# Mutating a nanobody against a glycoside hydrolase family 13 domain protein

The starting design is a nanobody (VHH) that sits across strands and loops of a bacterial glycoside hydrolase family 13 domain protein, using all three CDRs and part of its framework.

Target sequence, possibly one domain of the protein: MAKKKMETGGKAKSAKNASAKKRVTFFMRAPEAKEVSVAGDFNGWDAKKHPMKLDKTGLWKKIVMVAPGRCEYKFLVDGDWALNPDTEETCTNEFGTENHVLEI

Starting nanobody: EVQLVESGGGLVQPGRSLTLSCAASGFIIRLYDTGWYRQAPGKQRELVAAIDSRKTNYADSVKGRFTISRDNAKNSIYLQMNSLRPEDTALYYCAAWDLSTKELYWGQGTQVTVSS

Folding the sequences together gives this model.
């Protein structure tokens, strides 16, 4: 039984089949933000499809079903694209900014 | 119509400062990664600075001298250029990258000339 909780990663952005999608919980600590969402390969980078919910500790969370493989993603915090500094897995995108990367 | 319009370029002496502005219309700039690129005569276009939210990335040659910023209320990005050098002479382009389609939008460019 796995004893650790962490965002995991895979390769390739497009969903390959793997037989089933995996449940991924995204986190962003932004207690002063009014709205946070997460976008990435899993939703076609649509800033509106996955709004996150703020818990009582100031942590935003969202559970997304993600196809196995490599997935790039990034957060929007009050409309601004942003990285979560507590998540170290990143890559440089074609523009020269960074995205998070997750491999499942 | 999507447009990015740069302004603020000009001829300045070395050591002086300029502020470049870039106004976006036809789209909401905060939904995009944005930045400044430049192209000197005979050279390839290169990244100067990029910004997504609170994280910035600068070319090594401009670190400590240039500062990128974004004003979402004015739908604009800026480049503060201090301690200008002759090698900063270039056509400066504002750019926005659509993270969904991966299309890169360019402005027309504004000329900065630093003459010794």
């Amino acid at each position: 039984m796995a004893k650790k909780k962490m965002e995991t990663g895979g390769k390739a952005k497009s969903a390959k089949n793997a037989s089933a999608k995996k449940r991924v919980t995204f986190f962003m600590r932004a207690p002063e933000a009014k709205e946070v969402s997460v976008a990435g390969d899993f939703n076609g980078w649509d800033a509106k499809k996955h709004p996150m919910k703020l818990d009582k500790t100031g942590l935003w969370k969202k559970i997304v079903m993600v196809a196995p493989g490599r997935c790039e993603y990034k957060f929007l915090v009050d409309g601004d694209w942003a990285l979560n500094p507590d998540t170290e897995e990143t890559c440089t995108n074609e523009f020269g900014t960074e995205n998070h990367v997750l491999e499942i | 119509e999507v447009q990015l319009v740069e302004s603020g370029g000009g001829l300045v002496q070395p050591g002086r400062s300029l502020t470049l502005s870039c106004a976006a219309s036809g789209f909401i700039i905060r939904l995009y990664d944005t930045g400044w690129y430049r192209q000197a005569p005979g050279k390839q276009r290169e990244l100067v600075a990029a910004i997504d939210s609170r994280k910035t990335n600068y070319a090594d040659s401009v670190k400590g001298r240039f500062t990128i910023s974004r004003d979402n209320a004015k739908n604009s990005i800026y480049l503060q250029m201090n301690s200008l050098r002759p090698e900063d002479t270039a056509l400066y382009y504002c750019a926005a990258w659509d993270l969904s389609t991966k299309e890169l939008y360019w402005g027309q460019g504004t000329q900065v000339t630093v003459s010794s």

Numbering is sequential along each chain and follows no antibody scheme. Binder residues D33, Y37, A95, W97 and L104 surround target F95, while binder L99 lies against target W45 and W81. Salt bridges join binder D33 and D52 to target K74, and binder K55 to target E98.

All structures and binding effects here are computed predictions, not experimental results. Each candidate is built from and compared with the reference, the best design so far.

## Y32F and W97Y

Y32F in CDR1 with W97Y in CDR3 ranks better than the start and becomes the reference. Binder Y97 keeps the tryptophan's contact with target F95 and adds packing and a hydrogen bond to target E94. Binder position 32 only loses a glancing contact with target W81, so W97Y seems the likelier contributor, though the pair leaves that open.

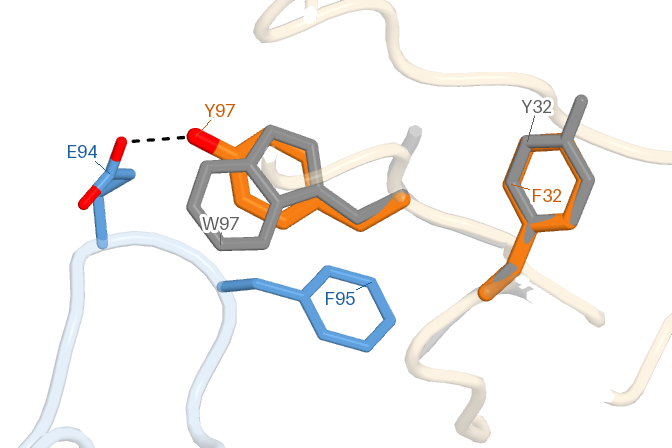
W97Y and Y32F near target E94 and F95, with the old binder laid onto the new pose, old side chains gray, new ones orange and target residues blue. In every panel, a dashed line is a polar contact in that particular model; the text follows the consensus of the predictions, so the two can differ.

## S53I and K102N

With S53I in CDR2 and K102N in CDR3, the candidate comes out behind in the prediction and has no reliable pose. In the reference, binder S53 hydrogen-bonds to the backbone of target W81, and binder K102 pairs with target E94. Losing either the hydroxyl or the charge could be responsible.

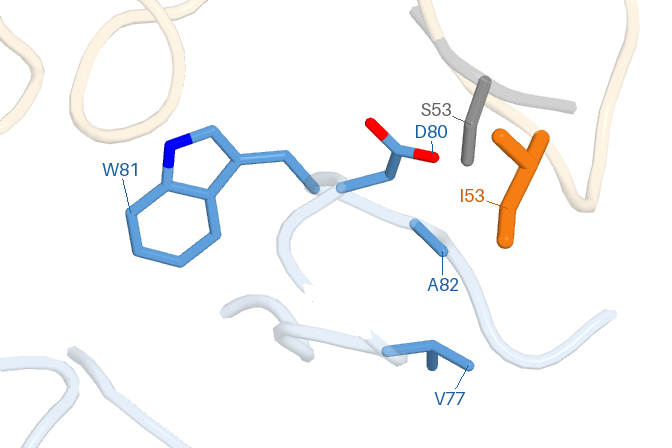
S53I beside target V77, D80, W81 and A82.

## D52E and S53D

The CDR2 pair D52E and S53D is inferior by the score, and its placement is uncertain. Glutamate lengthens the side chain that bridges to target K74, while the new aspartate may be repelled by target D80.

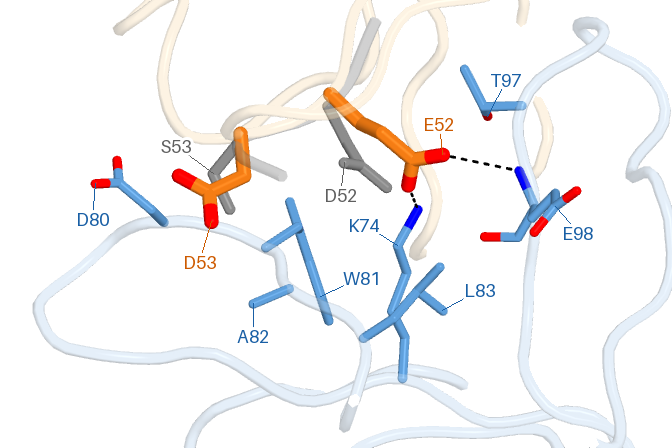
D52E and S53D with target K74, D80, W81 and nearby residues.

## A50G and L104R

Combining A50G in CDR2 with L104R in CDR3 ranks far worse. The reference rests binder A50 on target G96 and binder L104 on target F95. A charge beside that aromatic ring, or a more flexible CDR2, may be costly, but there is no dependable pose to check.

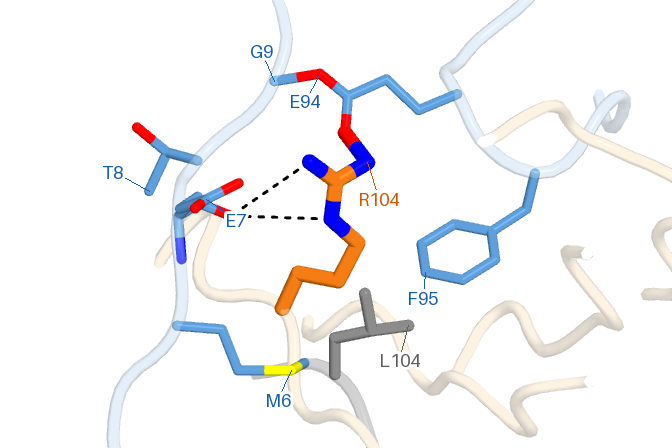
L104R with target E94, F95 and M6 through G9.

## S53G

S53G alone comes out ahead in the prediction and is carried forward. Glycine gives up serine's packing on target D80 and its side-chain hydrogen bond, yet keeps the bond between its own backbone and that of target W81. Binder Y105 also picks up target M1. The contacts do not clearly explain the gain; glycine may let the CDR2 turn adopt an easier conformation.

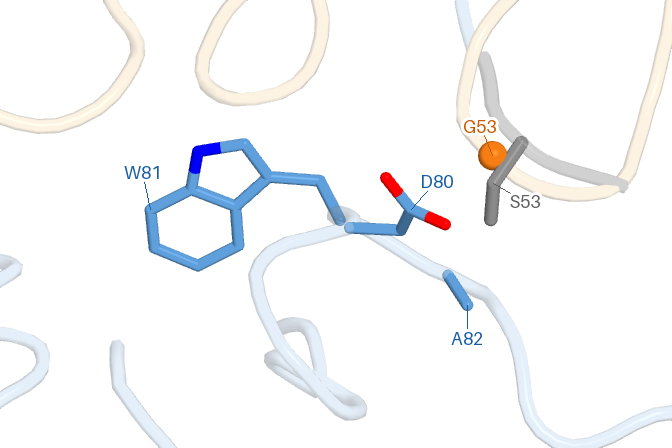
S53G next to target D80, W81 and A82.

## D52S

The single mutation D52S is superior by the score, giving a new reference. The salt bridge to target K74 becomes a hydrogen bond, and the serine lies against target T97. Binder D33 already pairs with that lysine, so a second buried acid may be unnecessary.

Elsewhere, binder R70 gains a salt bridge to target D80 and binder S100 meets target W45. Binder G53 loses its backbone bond, and contacts with target M1 and K4 drop away.

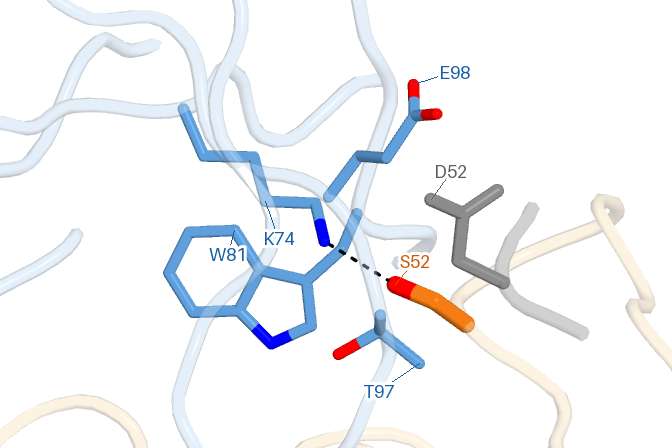
D52S among target K74, W81, T97 and E98.

## L31R and Y97V

L31R in CDR1 together with Y97V falls far behind in the prediction. Binder position 31 keeps its backbone hydrogen bond to target W81. Valine reaches only target F95, whereas tyrosine also covers target N93 and E94, so the smaller footprint is a plausible cause.

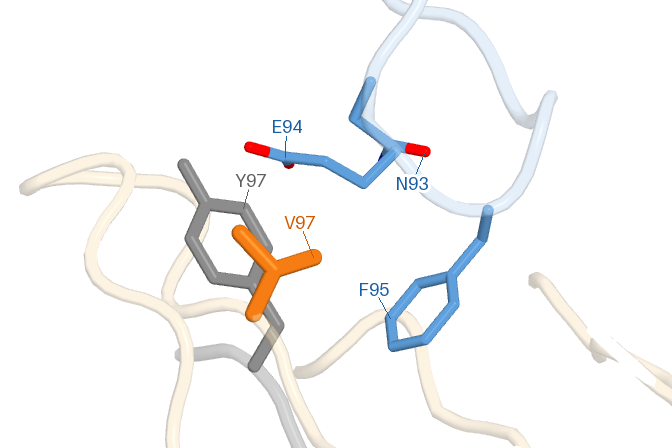
Y97V against target N93, E94 and F95.

## S52V and L104M

The candidate carrying S52V and L104M ranks worse. Valine still touches target T97 but has no hydroxyl to offer target K74, while methionine retains leucine's contact with target F95. Binder D33 trades packing on target T97 for a hydrogen bond to target N93. The missing bond to lysine may outweigh the new packing of binder L47 and A50 on target F95.

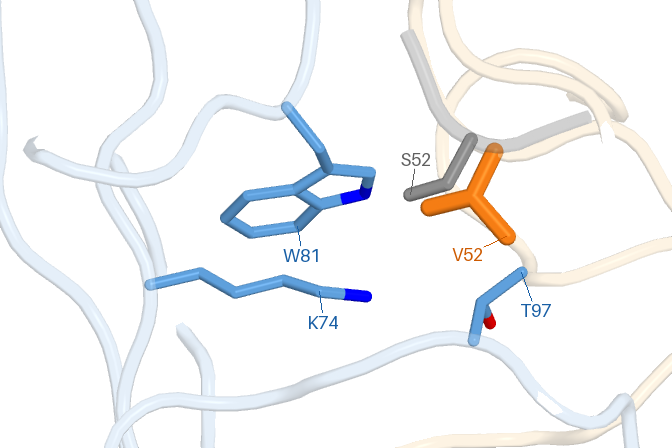
S52V near target K74, W81 and T97.

## A95M and K102N

By the score, the CDR3 pair A95M and K102N is far inferior, and no trustworthy pose emerges. Methionine may crowd target F95 where the small alanine fits. Asparagine also cannot make the salt bridge that binder K102 forms with target D41 in this reference.

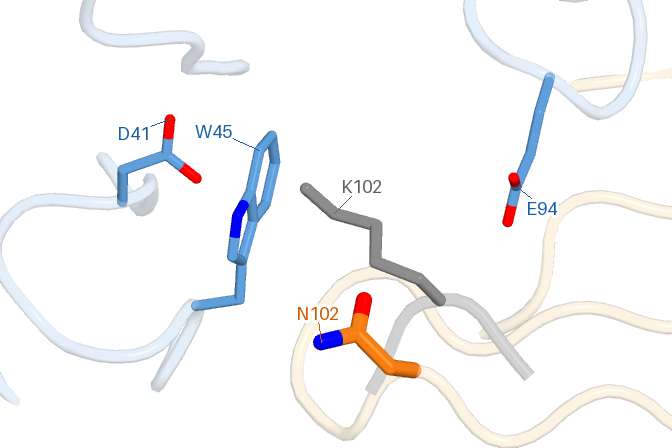
K102N near target D41, W45 and E94, with the candidate laid onto the reference pose.

## S52D and S100G

Reverting with S52D while adding S100G in CDR3 ranks far worse. The salt bridge to target K74 and binder G53's backbone bond return, but binder R70 parts from target D80, and binder G100 only grazes target W45. The earlier D52S result suggests that aspartate accounts for some of the drop.

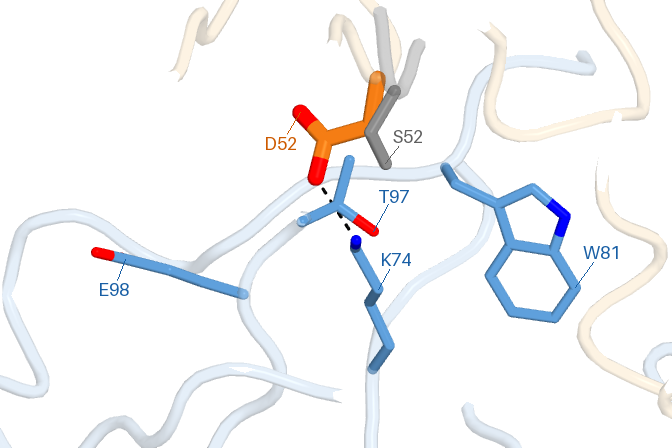
S52D among target K74, W81, T97 and E98.

## Y97E

On its own, Y97E comes out far behind in the prediction. Glutamate hydrogen-bonds to target N93 and touches target F95, but no longer lies on target E94. The pose shifts: binder Y37 moves its hydrogen bond from the backbone of target F95 to that of E94, and binder K55 loses its bridge to target E98. As with valine, the ring's broad surface is probably missed, and repulsion from target E94 may add to the cost.

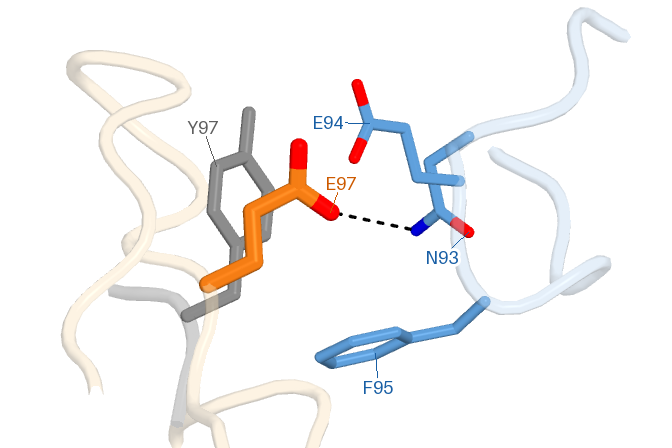
Y97E against target N93, E94 and F95.

## G53R and S100T

G53R plus S100T is much inferior by the score and cannot be placed with confidence. Arginine adds bulk where glycine just skims target D80 and W81, and threonine adds a branch beside target W45. Either could disturb the fit.

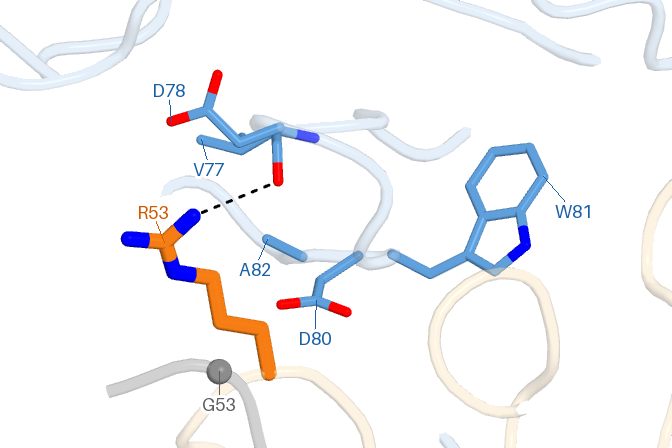
G53R beside target V77, D78, D80, W81 and A82.

## D33K and L99M

With D33K in CDR1 and L99M in CDR3, the design ranks far worse and its pose is unresolved. Binder D33 normally pairs with target K74 and hydrogen-bonds to target T97, so a lysine here would bring like charges together. That is the obvious suspect, although methionine may also fit target W45 and W81 less well than leucine.

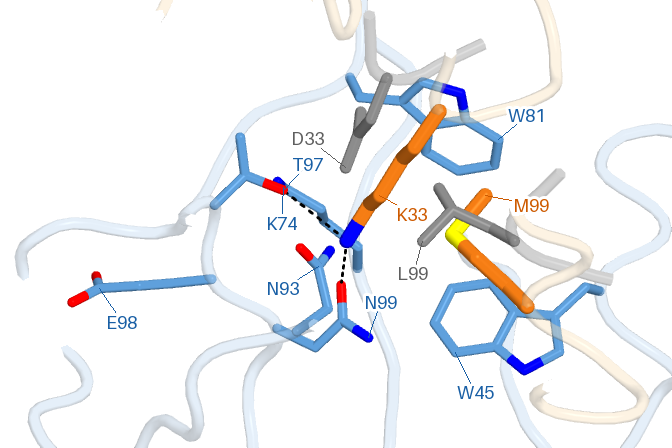
D33K and L99M with target W45, K74, W81, T97 and nearby residues.

## G53L and R54D

The prediction puts the CDR2 pair G53L and R54D far behind. Leucine adds packing on target D80 and A82 and a backbone bond to target W81, while binder position 54 goes from marginal contact to nothing steady. These contacts do not explain the loss. A strained turn or an acid near target D80 might.

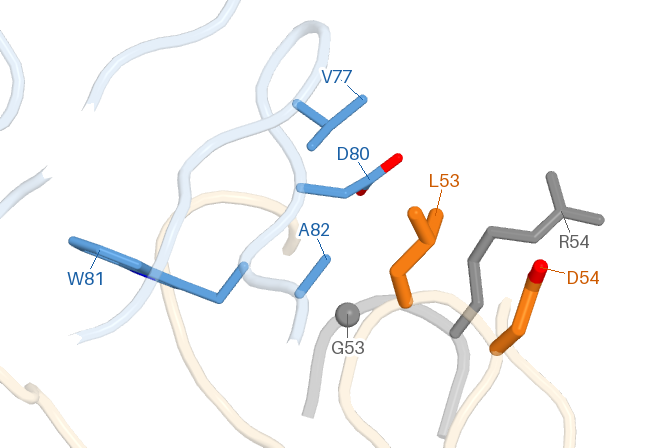
G53L and R54D by target V77, D80, W81 and A82.

## S52T and L99I

S52T paired with L99I is far inferior by the score. Threonine touches target K74 without serine's hydrogen bond or its packing on target T97. Isoleucine still meets target W45 and W81. The lost bond echoes S52V, though altered branching against the tryptophans could also matter.

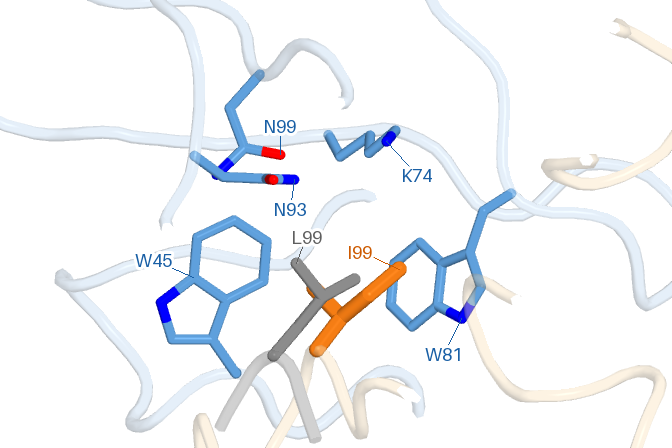
L99I among target W45, K74, W81, N93 and N99.

## R54K and L104I

Together, R54K and L104I rank better, and both enter the reference. Lysine forms a salt bridge with target D80, which arginine scarcely reaches, and isoleucine maintains the hydrophobic contact with target F95. The new charge pair is a reasonable explanation, but neither mutation is tested alone.

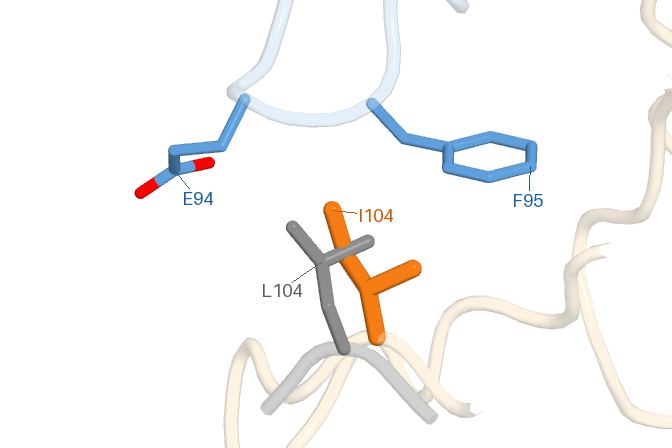
L104I beside target E94 and F95.

## G53S

Restoring serine through G53S comes out far behind in the prediction. Like glycine, it only brushes target D80 and W81. However, binder K54 loses its bridge to target D80, binder R30 its hydrogen bond to target G79, and binder L47 its contact with target G96. New packing on target F95 and W45 apparently fails to compensate, which suggests that glycine helps position its neighbors.

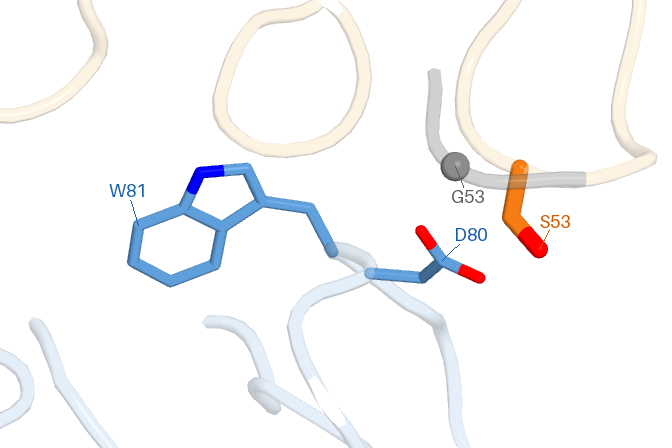
G53S next to target D80 and W81.

## The resulting design

The best design is the candidate that adds R54K and L104I. It carries Y32F, D52S, S53G, R54K, W97Y and L104I, ranks far better than the start, and has a confidently predicted interface.

Final nanobody: EVQLVESGGGLVQPGRSLTLSCAASGFIIRLFDTGWYRQAPGKQRELVAAISGKKTNYADSVKGRFTISRDNAKNSIYLQMNSLRPEDTALYYCAAYDLSTKEIYWGQGTQVTVSS

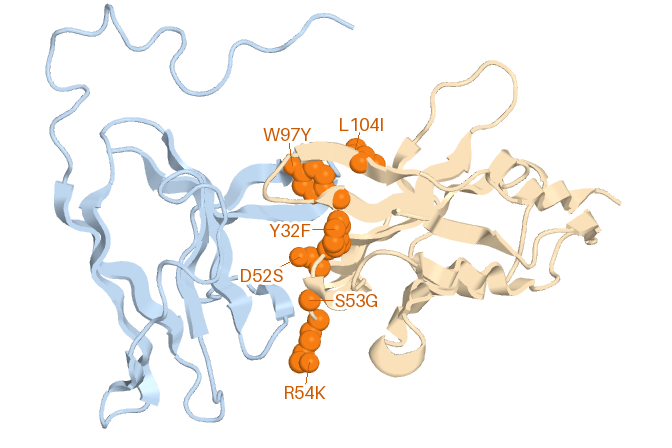
The whole final complex, with the target pale blue, the binder pale orange and side chains that differ from the start as orange spheres.

## What this target wants from a binder

The predictions favor a mostly hydrophobic enclosure for target F95, built from binder Y37, a small A95, an aliphatic I104 and Y97, whose ring and hydroxyl extend to target N93 and E94. Binder L99 covers target W45 and W81.

At target K74, they favor one acid, binder D33, accompanied by a small hydroxyl, binder S52. Target D80 is met by the basic binder residues R30, K54 and R70, and target E94 by binder K102. Glycine is preferred at binder position 53, probably for loop shape.

Single mutations argue against an acid at binder position 52 or 97, and against even serine at 53. Paired mutations suggest, less directly, avoiding positive charge at binder 33 or 104, branching at 52, bulk at 53 or 95, a small side chain at 97, and replacement of L99, S100 or K102. Extra contacts alone do not ensure better predicted binding.